The target was hypoxanthine phosphoribosyltransferase from the Nitrospinae/Tectomicrobia group.

Target sequence: MPLGNVVISQEEIRRRTAALAREIETAIPDGDLHVIITLKGGLFFGADLIRALRREVTLGFITASSYGGGTESTGKVLLKASDVGKITGRHVLIVEDIIDTGRTLEAVVGAIREQAPASVRTAALIDKPSRHKAPIDADFIGFPVEDVFLVGYGLDYAEKFRDLPDIRAFEL

Starting minibinder sequence: SKKAREKKLAELKAKMEKNKKAMEKALAEPKIEKDDVDLITALSKFQIDRLEDESPEAAEEFKNALDDFIRKANQ

Predicted starting complex, target first:
Amino acid sequence: MPLGNVVISQEEIRRRTAALAREIETAIPDGDLHVIITLKGGLFFGADLIRALRREVTLGFITASSYGGGTESTGKVLLKASDVGKITGRHVLIVEDIIDTGRTLEAVVGAIREQAPASVRTAALIDKPSRHKAPIDADFIGFPVEDVFLVGYGLDYAEKFRDLPDIRAFEL
Amino acid sequence: SKKAREKKLAELKAKMEKNKKAMEKALAEPKIEKDDVDLITALSKFQIDRLEDESPEAAEEFKNALDDFIRKANQ
């Protein structure tokens, strides 16, 4: 099968990531920043974003497959099944590769807030505005994109194409 | 609006038919490549999820077609 067309180039990602880092530094108070990356898709954007930040960060991770519903007990299971790090009293930045319906983001934010952070903000490289169903948006958005099937830069199908330096759309 | 929803459903059904044709083409090949099965499966699941919002009945039909495709591709 041929590769899809490039929707967002490596250079566009690099430039936008740097700009997002400046927005985050302006918006989030000085001090330690605890960054929680949603795996596996968010690994690539998250790694590049934290290296563009000009401040000390600590890291945690949430695996999307370990994500549960929005109840308090379900949120505790999500956090126990993930290496999220210490949340209480910290400024937390949640990093996603893509926001589709927003349901995952809503659940993750809810679970993190139960741990009494000082603040919670969210960053997503890709947003699909036409797909939103949950009443939550990311605080920092890289690229709004049409609802097409995407791969690359962490996004995959069958664990393929995560390592592409760009984001591509597939259509049949 | 009613027209906007009808247009969206028609577009989703057209994509469903394109995926079904891709399934038929892959099954007609002397040797079915795993990469082709994986791509067709991923794109079909993507479309089924969107179709579910607009027509659960059409989404179920598409899901059944995909299940049949996967079974035949594994024979």

All structures and binding outcomes here are a computer model's predictions, not measurements.

The first design carried the swap R50D in the binder's second helix, and the modelled interface deteriorated sharply. R50 had formed salt bridges with target D100 and D147, despite lying near the positive K128 and R131. With aspartate there, the binder could not be placed reliably. The shorter, negative side chain presumably gave up those bridges and faced acids that repelled it. The starting sequence remained the reference, the best design so far and the basis for the next.

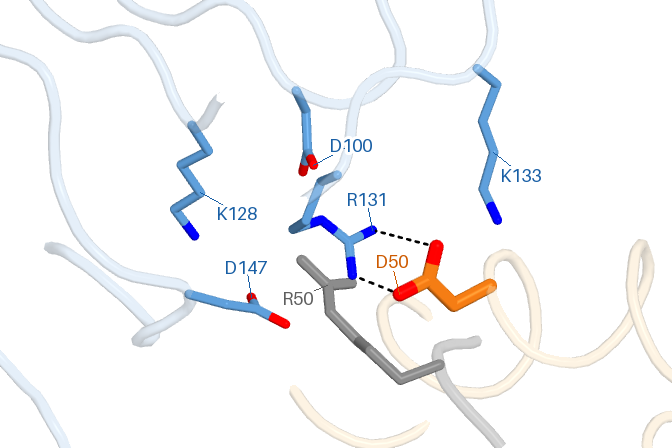
R50D is shown with the old side chain in gray, the new one in orange, and target D100, K128, R131, K133 and D147 in blue. These views use one predicted model apiece and draw its polar contacts as dashes; a bond that most other predictions lack is treated as absent in the text.

With F46E, a turn earlier on the same helix, the modelled interface deteriorated greatly. The binder's phenylalanine had rested against target D147, V148 and F149, whereas the glutamate variant had no dependable bound position. Exchanging a nonpolar ring for a charge probably removed useful packing and brought an acid too close to target D147.

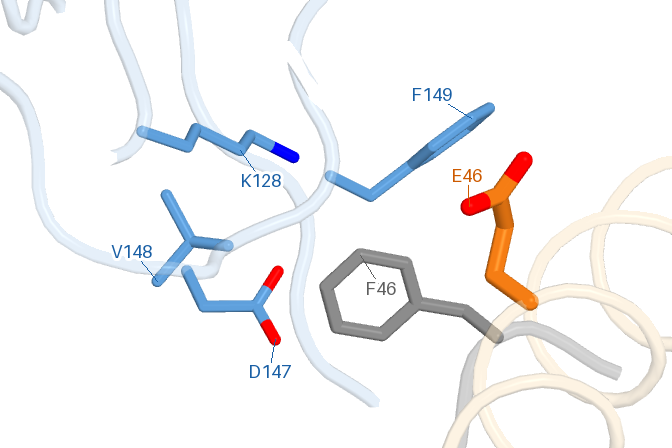
F46E is shown beside target K128, D147, V148 and F149.

L39M, also in the second helix, left the modelled interface essentially unchanged. Leucine had touched target M1, Y157 and F170, and methionine kept M1 and Y157 but not F170. One medium-sized hydrophobic side chain apparently served about as well as the other, and the swap was not kept.

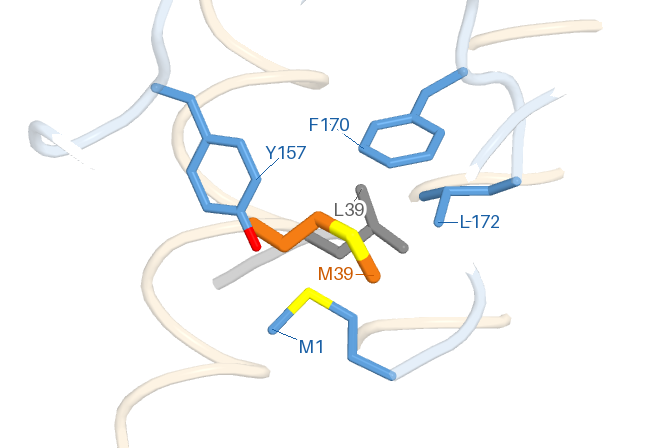
L39M appears with target M1, Y157, F170 and L172.

N19L changed the binder's first helix, and the modelled interface improved. Both asparagine and leucine lay against target L172, so the partner stayed the same while the chemistry changed. A hydrocarbon side chain probably suited that leucine better than a polar amide, which is costly to withdraw from water. This design became the reference.

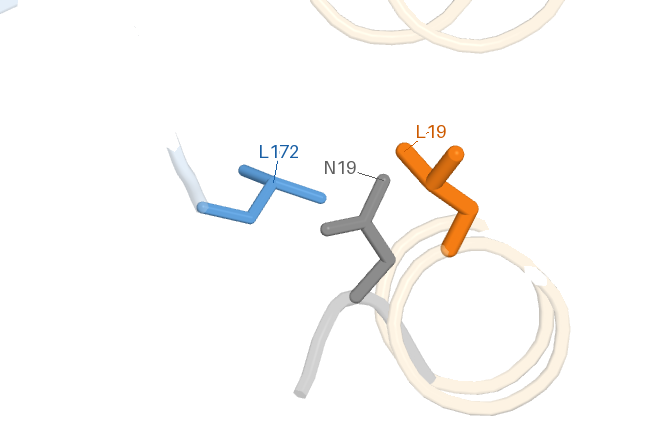
N19L is drawn next to target L172.

The pair D38L+D53L, in the second helix, made the modelled interface deteriorate severely. D38 had formed a salt bridge with target K160 and touched Y157 and A158, but L38 merely leaned on K160. D53 had paired with target R131 and K133, which L53 only grazed. Binder K18 also lost its hydrogen bond to the backbone of target L172. The missing charge pairs were the likely cause, although the cost could not be divided between the swaps.

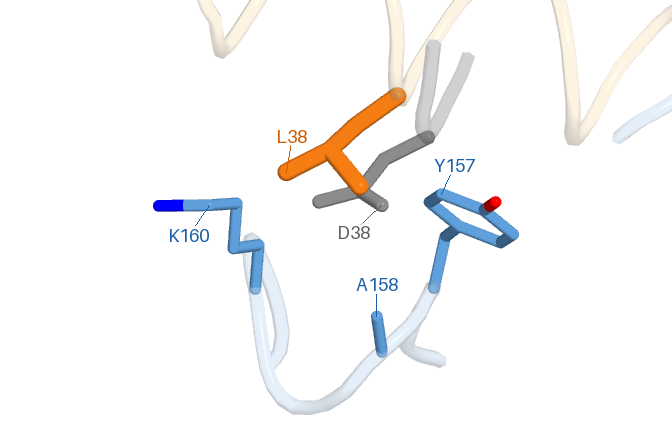
D38L is shown among target Y157, A158 and K160.

When L39F+L43Y was introduced on neighbouring turns of the second helix, the modelled interface improved. F39 kept target Y157 and F170, left M1, and reached F149 and L172. Y43 retained the leucine's contacts with target F149 and L172 and added E171. The broader rings plausibly filled this aromatic, largely nonpolar patch more fully, though neither swap could be credited alone. Both joined N19L in the new reference.

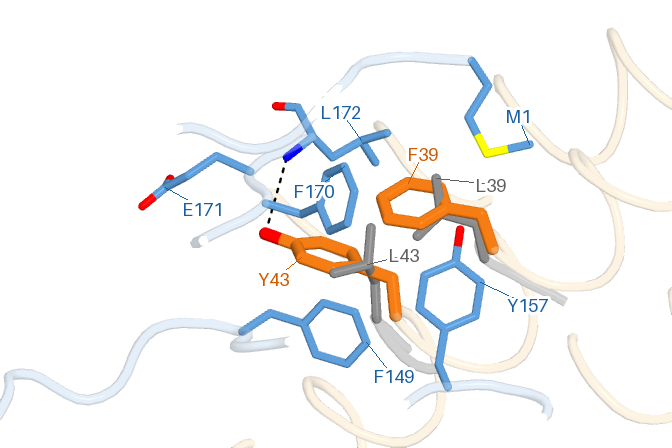
L39F+L43Y appears with target M1, F149, Y157, F170, E171 and L172.

D38Y+R50Y produced a large deterioration in the modelled interface. In the reference, binder D38 paired with target K160, and binder R50 with target D100 and D147. Neutral tyrosines could reproduce none of these salt bridges, which may explain why no trustworthy arrangement of the complex emerged.

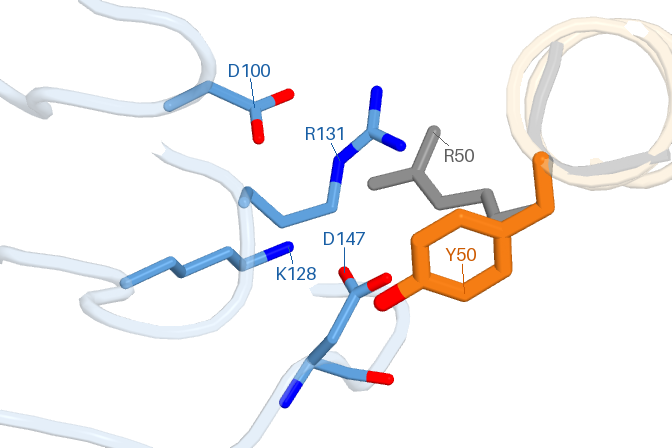
R50Y is shown with the variant superimposed on the earlier design's pose, near target D100, K128, R131 and D147.

The next design carried L19W, and its modelled interface deteriorated. Tryptophan still met target L172, as leucine had, but binder A42 lost contact with target F149, and binder Y43 with target E171. The bulky ring may have shifted how the neighbouring helix sat. Together with the original asparagine, this suggested that position 19 favored a nonpolar side chain of moderate size.

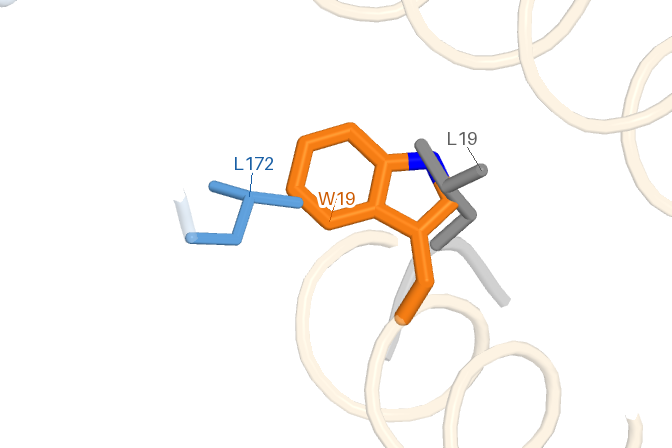
L19W is drawn beside target L172.

With Y43F+R50Y, the modelled interface deteriorated steeply. Y43 had lain against target F149, E171 and L172, and R50 had bridged to target D100 and D147. The variant's placement was too uncertain for new contacts to be read. Suspicion fell on the loss of arginine, given the earlier swaps at position 50, but the effect of removing the tyrosine hydroxyl was not isolated.

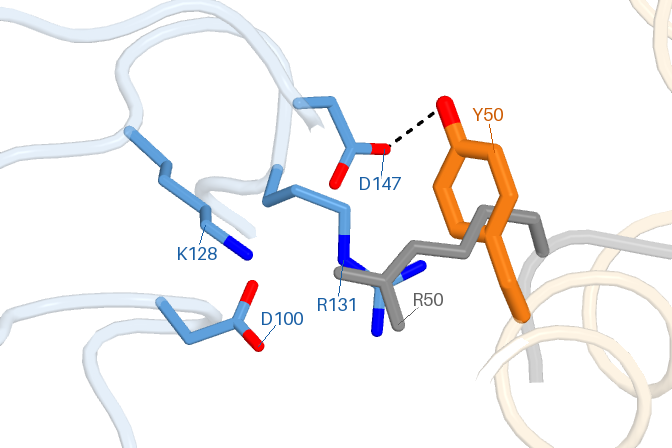
R50Y appears among target D100, K128, R131 and D147.

K45N+R50W, both in the second helix, caused the modelled interface to deteriorate heavily. K45 had touched T71 in a target loop, and R50 had engaged the target's aspartates; after the swaps, no convincing bound arrangement remained. Tryptophan offers bulk without positive charge, so size was probably no substitute for arginine. The share owed to K45N stayed unknown.

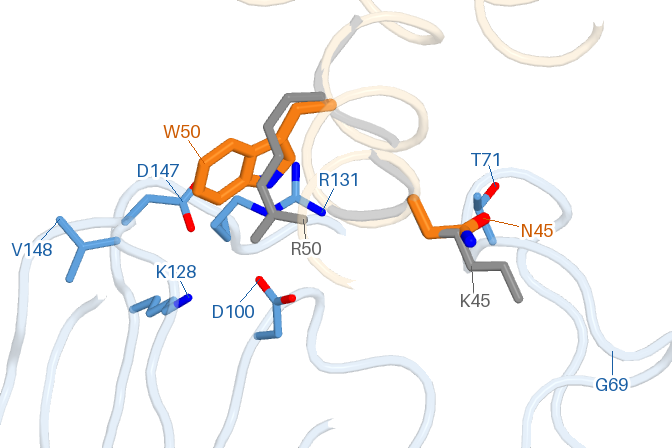
K45N+R50W is shown with the variant overlaid on the earlier design's pose, near target T71, D100, K128, R131 and D147.

After K63T, in the binder's third helix, the modelled interface held about level. Lysine had only brushed target T71, and threonine made no lasting contact with the target. So marginal a position seemed to have little to lose, and the reference kept its lysine.

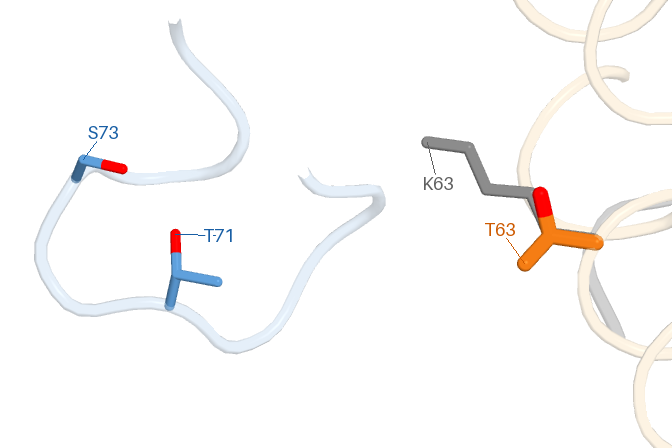
K63T is drawn with target T71 and S73.

The design with D35H+F39V, in the second helix, showed a large deterioration of the modelled interface. The salt bridge from D35 to target K160 gave way to hydrogen bonds from histidine to target Y157 and K160. V39 still touched target Y157 and F170 and picked up M1, but lost the ring's contacts with F149 and L172. Weaker charge pairing, sparser packing or both could have been responsible.

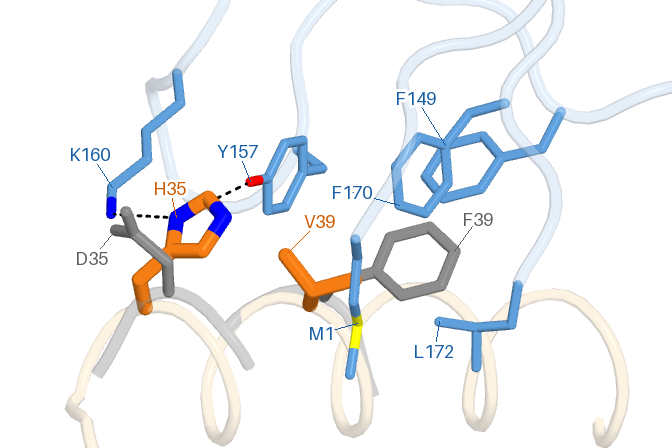
D35H+F39V appears with target M1, F149, Y157, K160, F170 and L172.

D38Y was then made alone, and the modelled interface deteriorated sharply. Aspartate had touched target A158 and formed a salt bridge with K160. Tyrosine lay against target Y157, A158 and K160 without that bridge, while binder A42 parted from target F149. Added packing apparently could not replace a compact acid facing lysine. This swap was therefore damaging even without the R50Y that had accompanied it earlier.

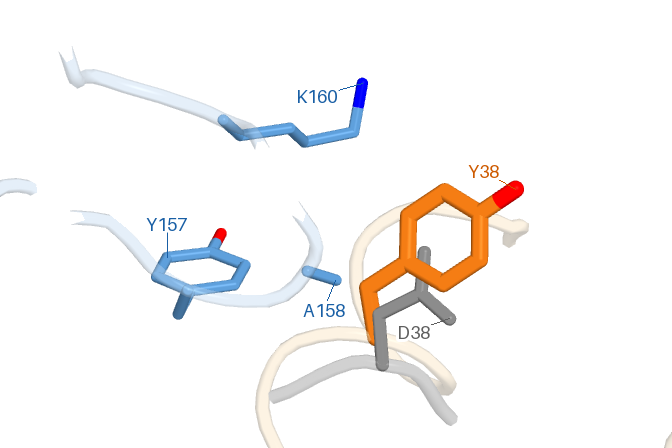
D38Y is shown beside target Y157, A158 and K160.

Under D49H+R50M, at adjacent positions in the second helix, the modelled interface deteriorated severely. D49 had paired with target R131, and R50 with target D100 and D147, whereas the variant could not be positioned with any assurance. Methionine is long and flexible like arginine but uncharged, which again pointed to charge as the requirement, although the simultaneous loss of D49 clouded that inference.

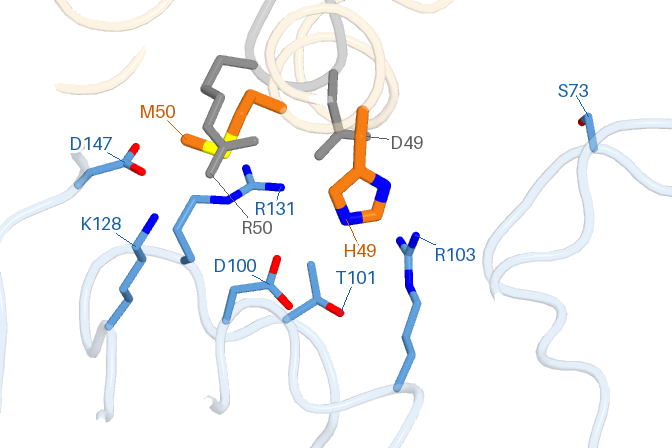
D49H+R50M is drawn with target residues including D100, R103, K128, R131 and D147.

F46Y added a hydroxyl to the binder's ring, and the modelled interface deteriorated. Tyrosine preserved the packing against target D147, V148 and F149, and it gained hydrogen bonds to D147 and to the backbone of D147 and V148. Binder A42, however, lost target F149. The new bonds may not have repaid the cost of stripping water from the hydroxyl and making room for it. As with glutamate, a more polar residue served less well than phenylalanine.

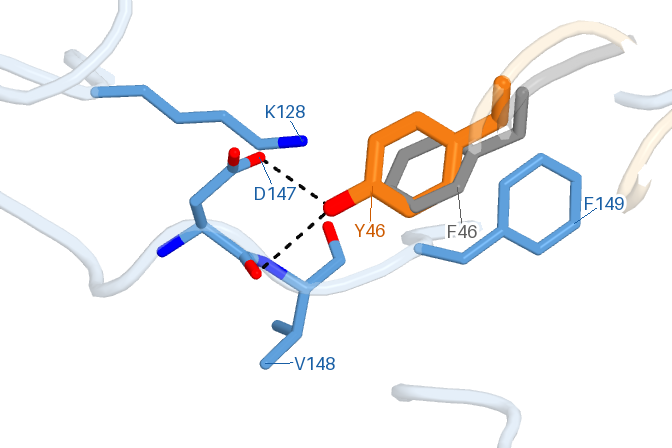
F46Y appears next to target K128, D147, V148 and F149.

With F39W, the modelled interface deteriorated. Tryptophan held on to target Y157 and F170 but touched P2 in place of F149 and L172. Elsewhere, binder D38 gained contact with target Y157, and binder A42 lost target F149. The larger ring probably fitted the patch less neatly, suggesting an upper limit on useful size at position 39.

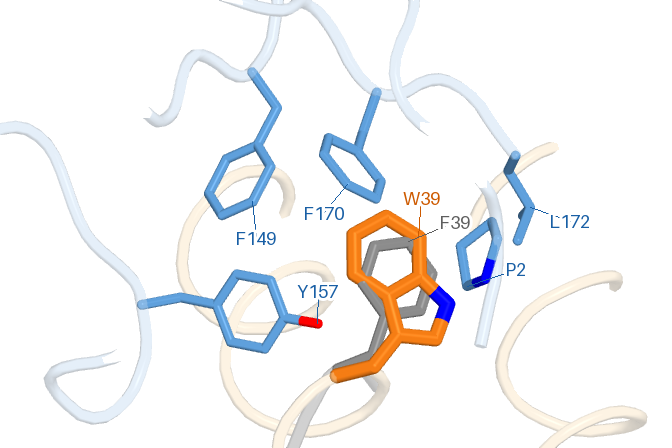
F39W is shown among target P2, F149, Y157, F170 and L172.

The charge reversal D49R led the modelled interface to deteriorate. Aspartate had formed a salt bridge with target R131, whereas arginine paired with target D100 and sat near the like charges of K128 and R131. Binder R50 lost its own bridge to D100, moving away from target K128 and against D147, and binder F39 lost target F149. The new arginine seemed to compete with its neighbour for a partner while leaving R131 without one of its acids.

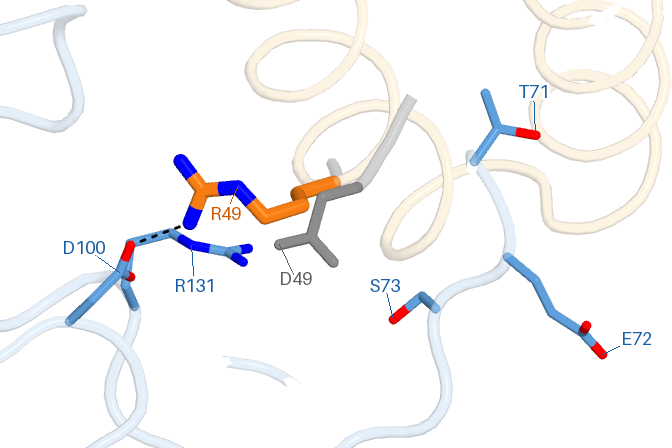
D49R is drawn with target T71, E72, S73, D100 and R131.

Q47V changed the second helix, and the modelled interface improved. Neither glutamine nor valine kept up any contact with the target, so direct interactions did not explain the gain. Elsewhere, binder K15 came to rest on target L172, and binder D38 on target Y157 and K160, while binder F39 lost target F149 and binder Y43 lost target E171. Valine may have altered how the binder's helices settled together, but that remained conjecture. This design became the reference.

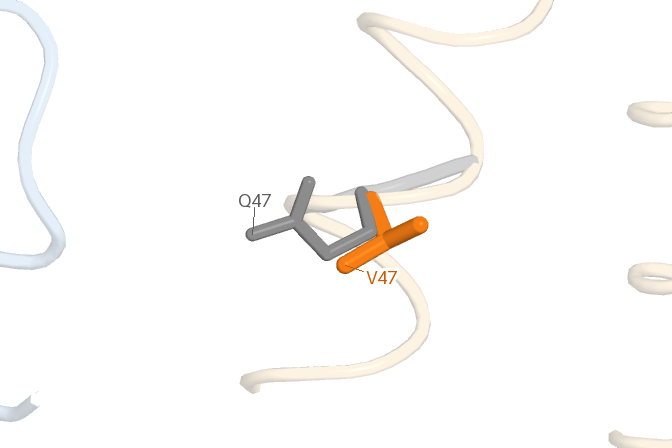
Q47V is shown with no target residue near enough to be drawn.

The best design overall was this one, carrying N19L+L39F+L43Y+Q47V, and its modelled interface was greatly improved over that of the starting binder.

Final sequence: SKKAREKKLAELKAKMEKLKKAMEKALAEPKIEKDDVDFITAYSKFVIDRLEDESPEAAEEFKNALDDFIRKANQ

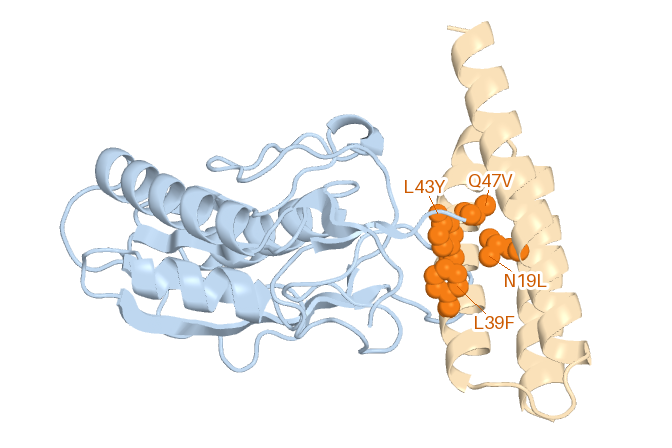
The whole final complex is shown with the target in pale blue, the binder in pale orange, and the side chains that differ from the start as orange spheres.

Against this target, the predictions favored a helix that combined a nonpolar centre with matched charges on either side. In the final, confidently modelled complex, binder F39, A42, Y43 and F46 covered the patch formed by target V148, F149, Y157, F170 and L172, and Y43 also hydrogen-bonded to the backbone of F170. Phenylalanine was the preferred residue among those tried at position 46, while F39 and Y43 were favored as a pair. From the first helix, leucine at position 19 suited target L172 better than asparagine or tryptophan. Valine at position 47 helped without steadily touching the target.

The favored charges were present from the start. Binder D35 and D38 faced target K160, binder D49 and D53 faced target R131, with D53 also reaching K133, and binder R50 bridged to target D100 and D147. Single swaps supported keeping the acids at 38 and 49 and the arginine at 50, whereas the evidence for 35 and 53 came only from paired swaps. Every design that replaced R50 lacked a reliable bound position.

The predictions argued against neutralizing or reversing these charges, adding polarity at position 46, or placing tryptophan at 19 or 39. Extra hydrogen bonds or bulk were no guarantee of better predicted binding, and several such swaps cost the small binder residue A42 its contact with target F149. What the predictions favored was closely fitted hydrophobic and aromatic packing that left the surrounding salt bridges intact.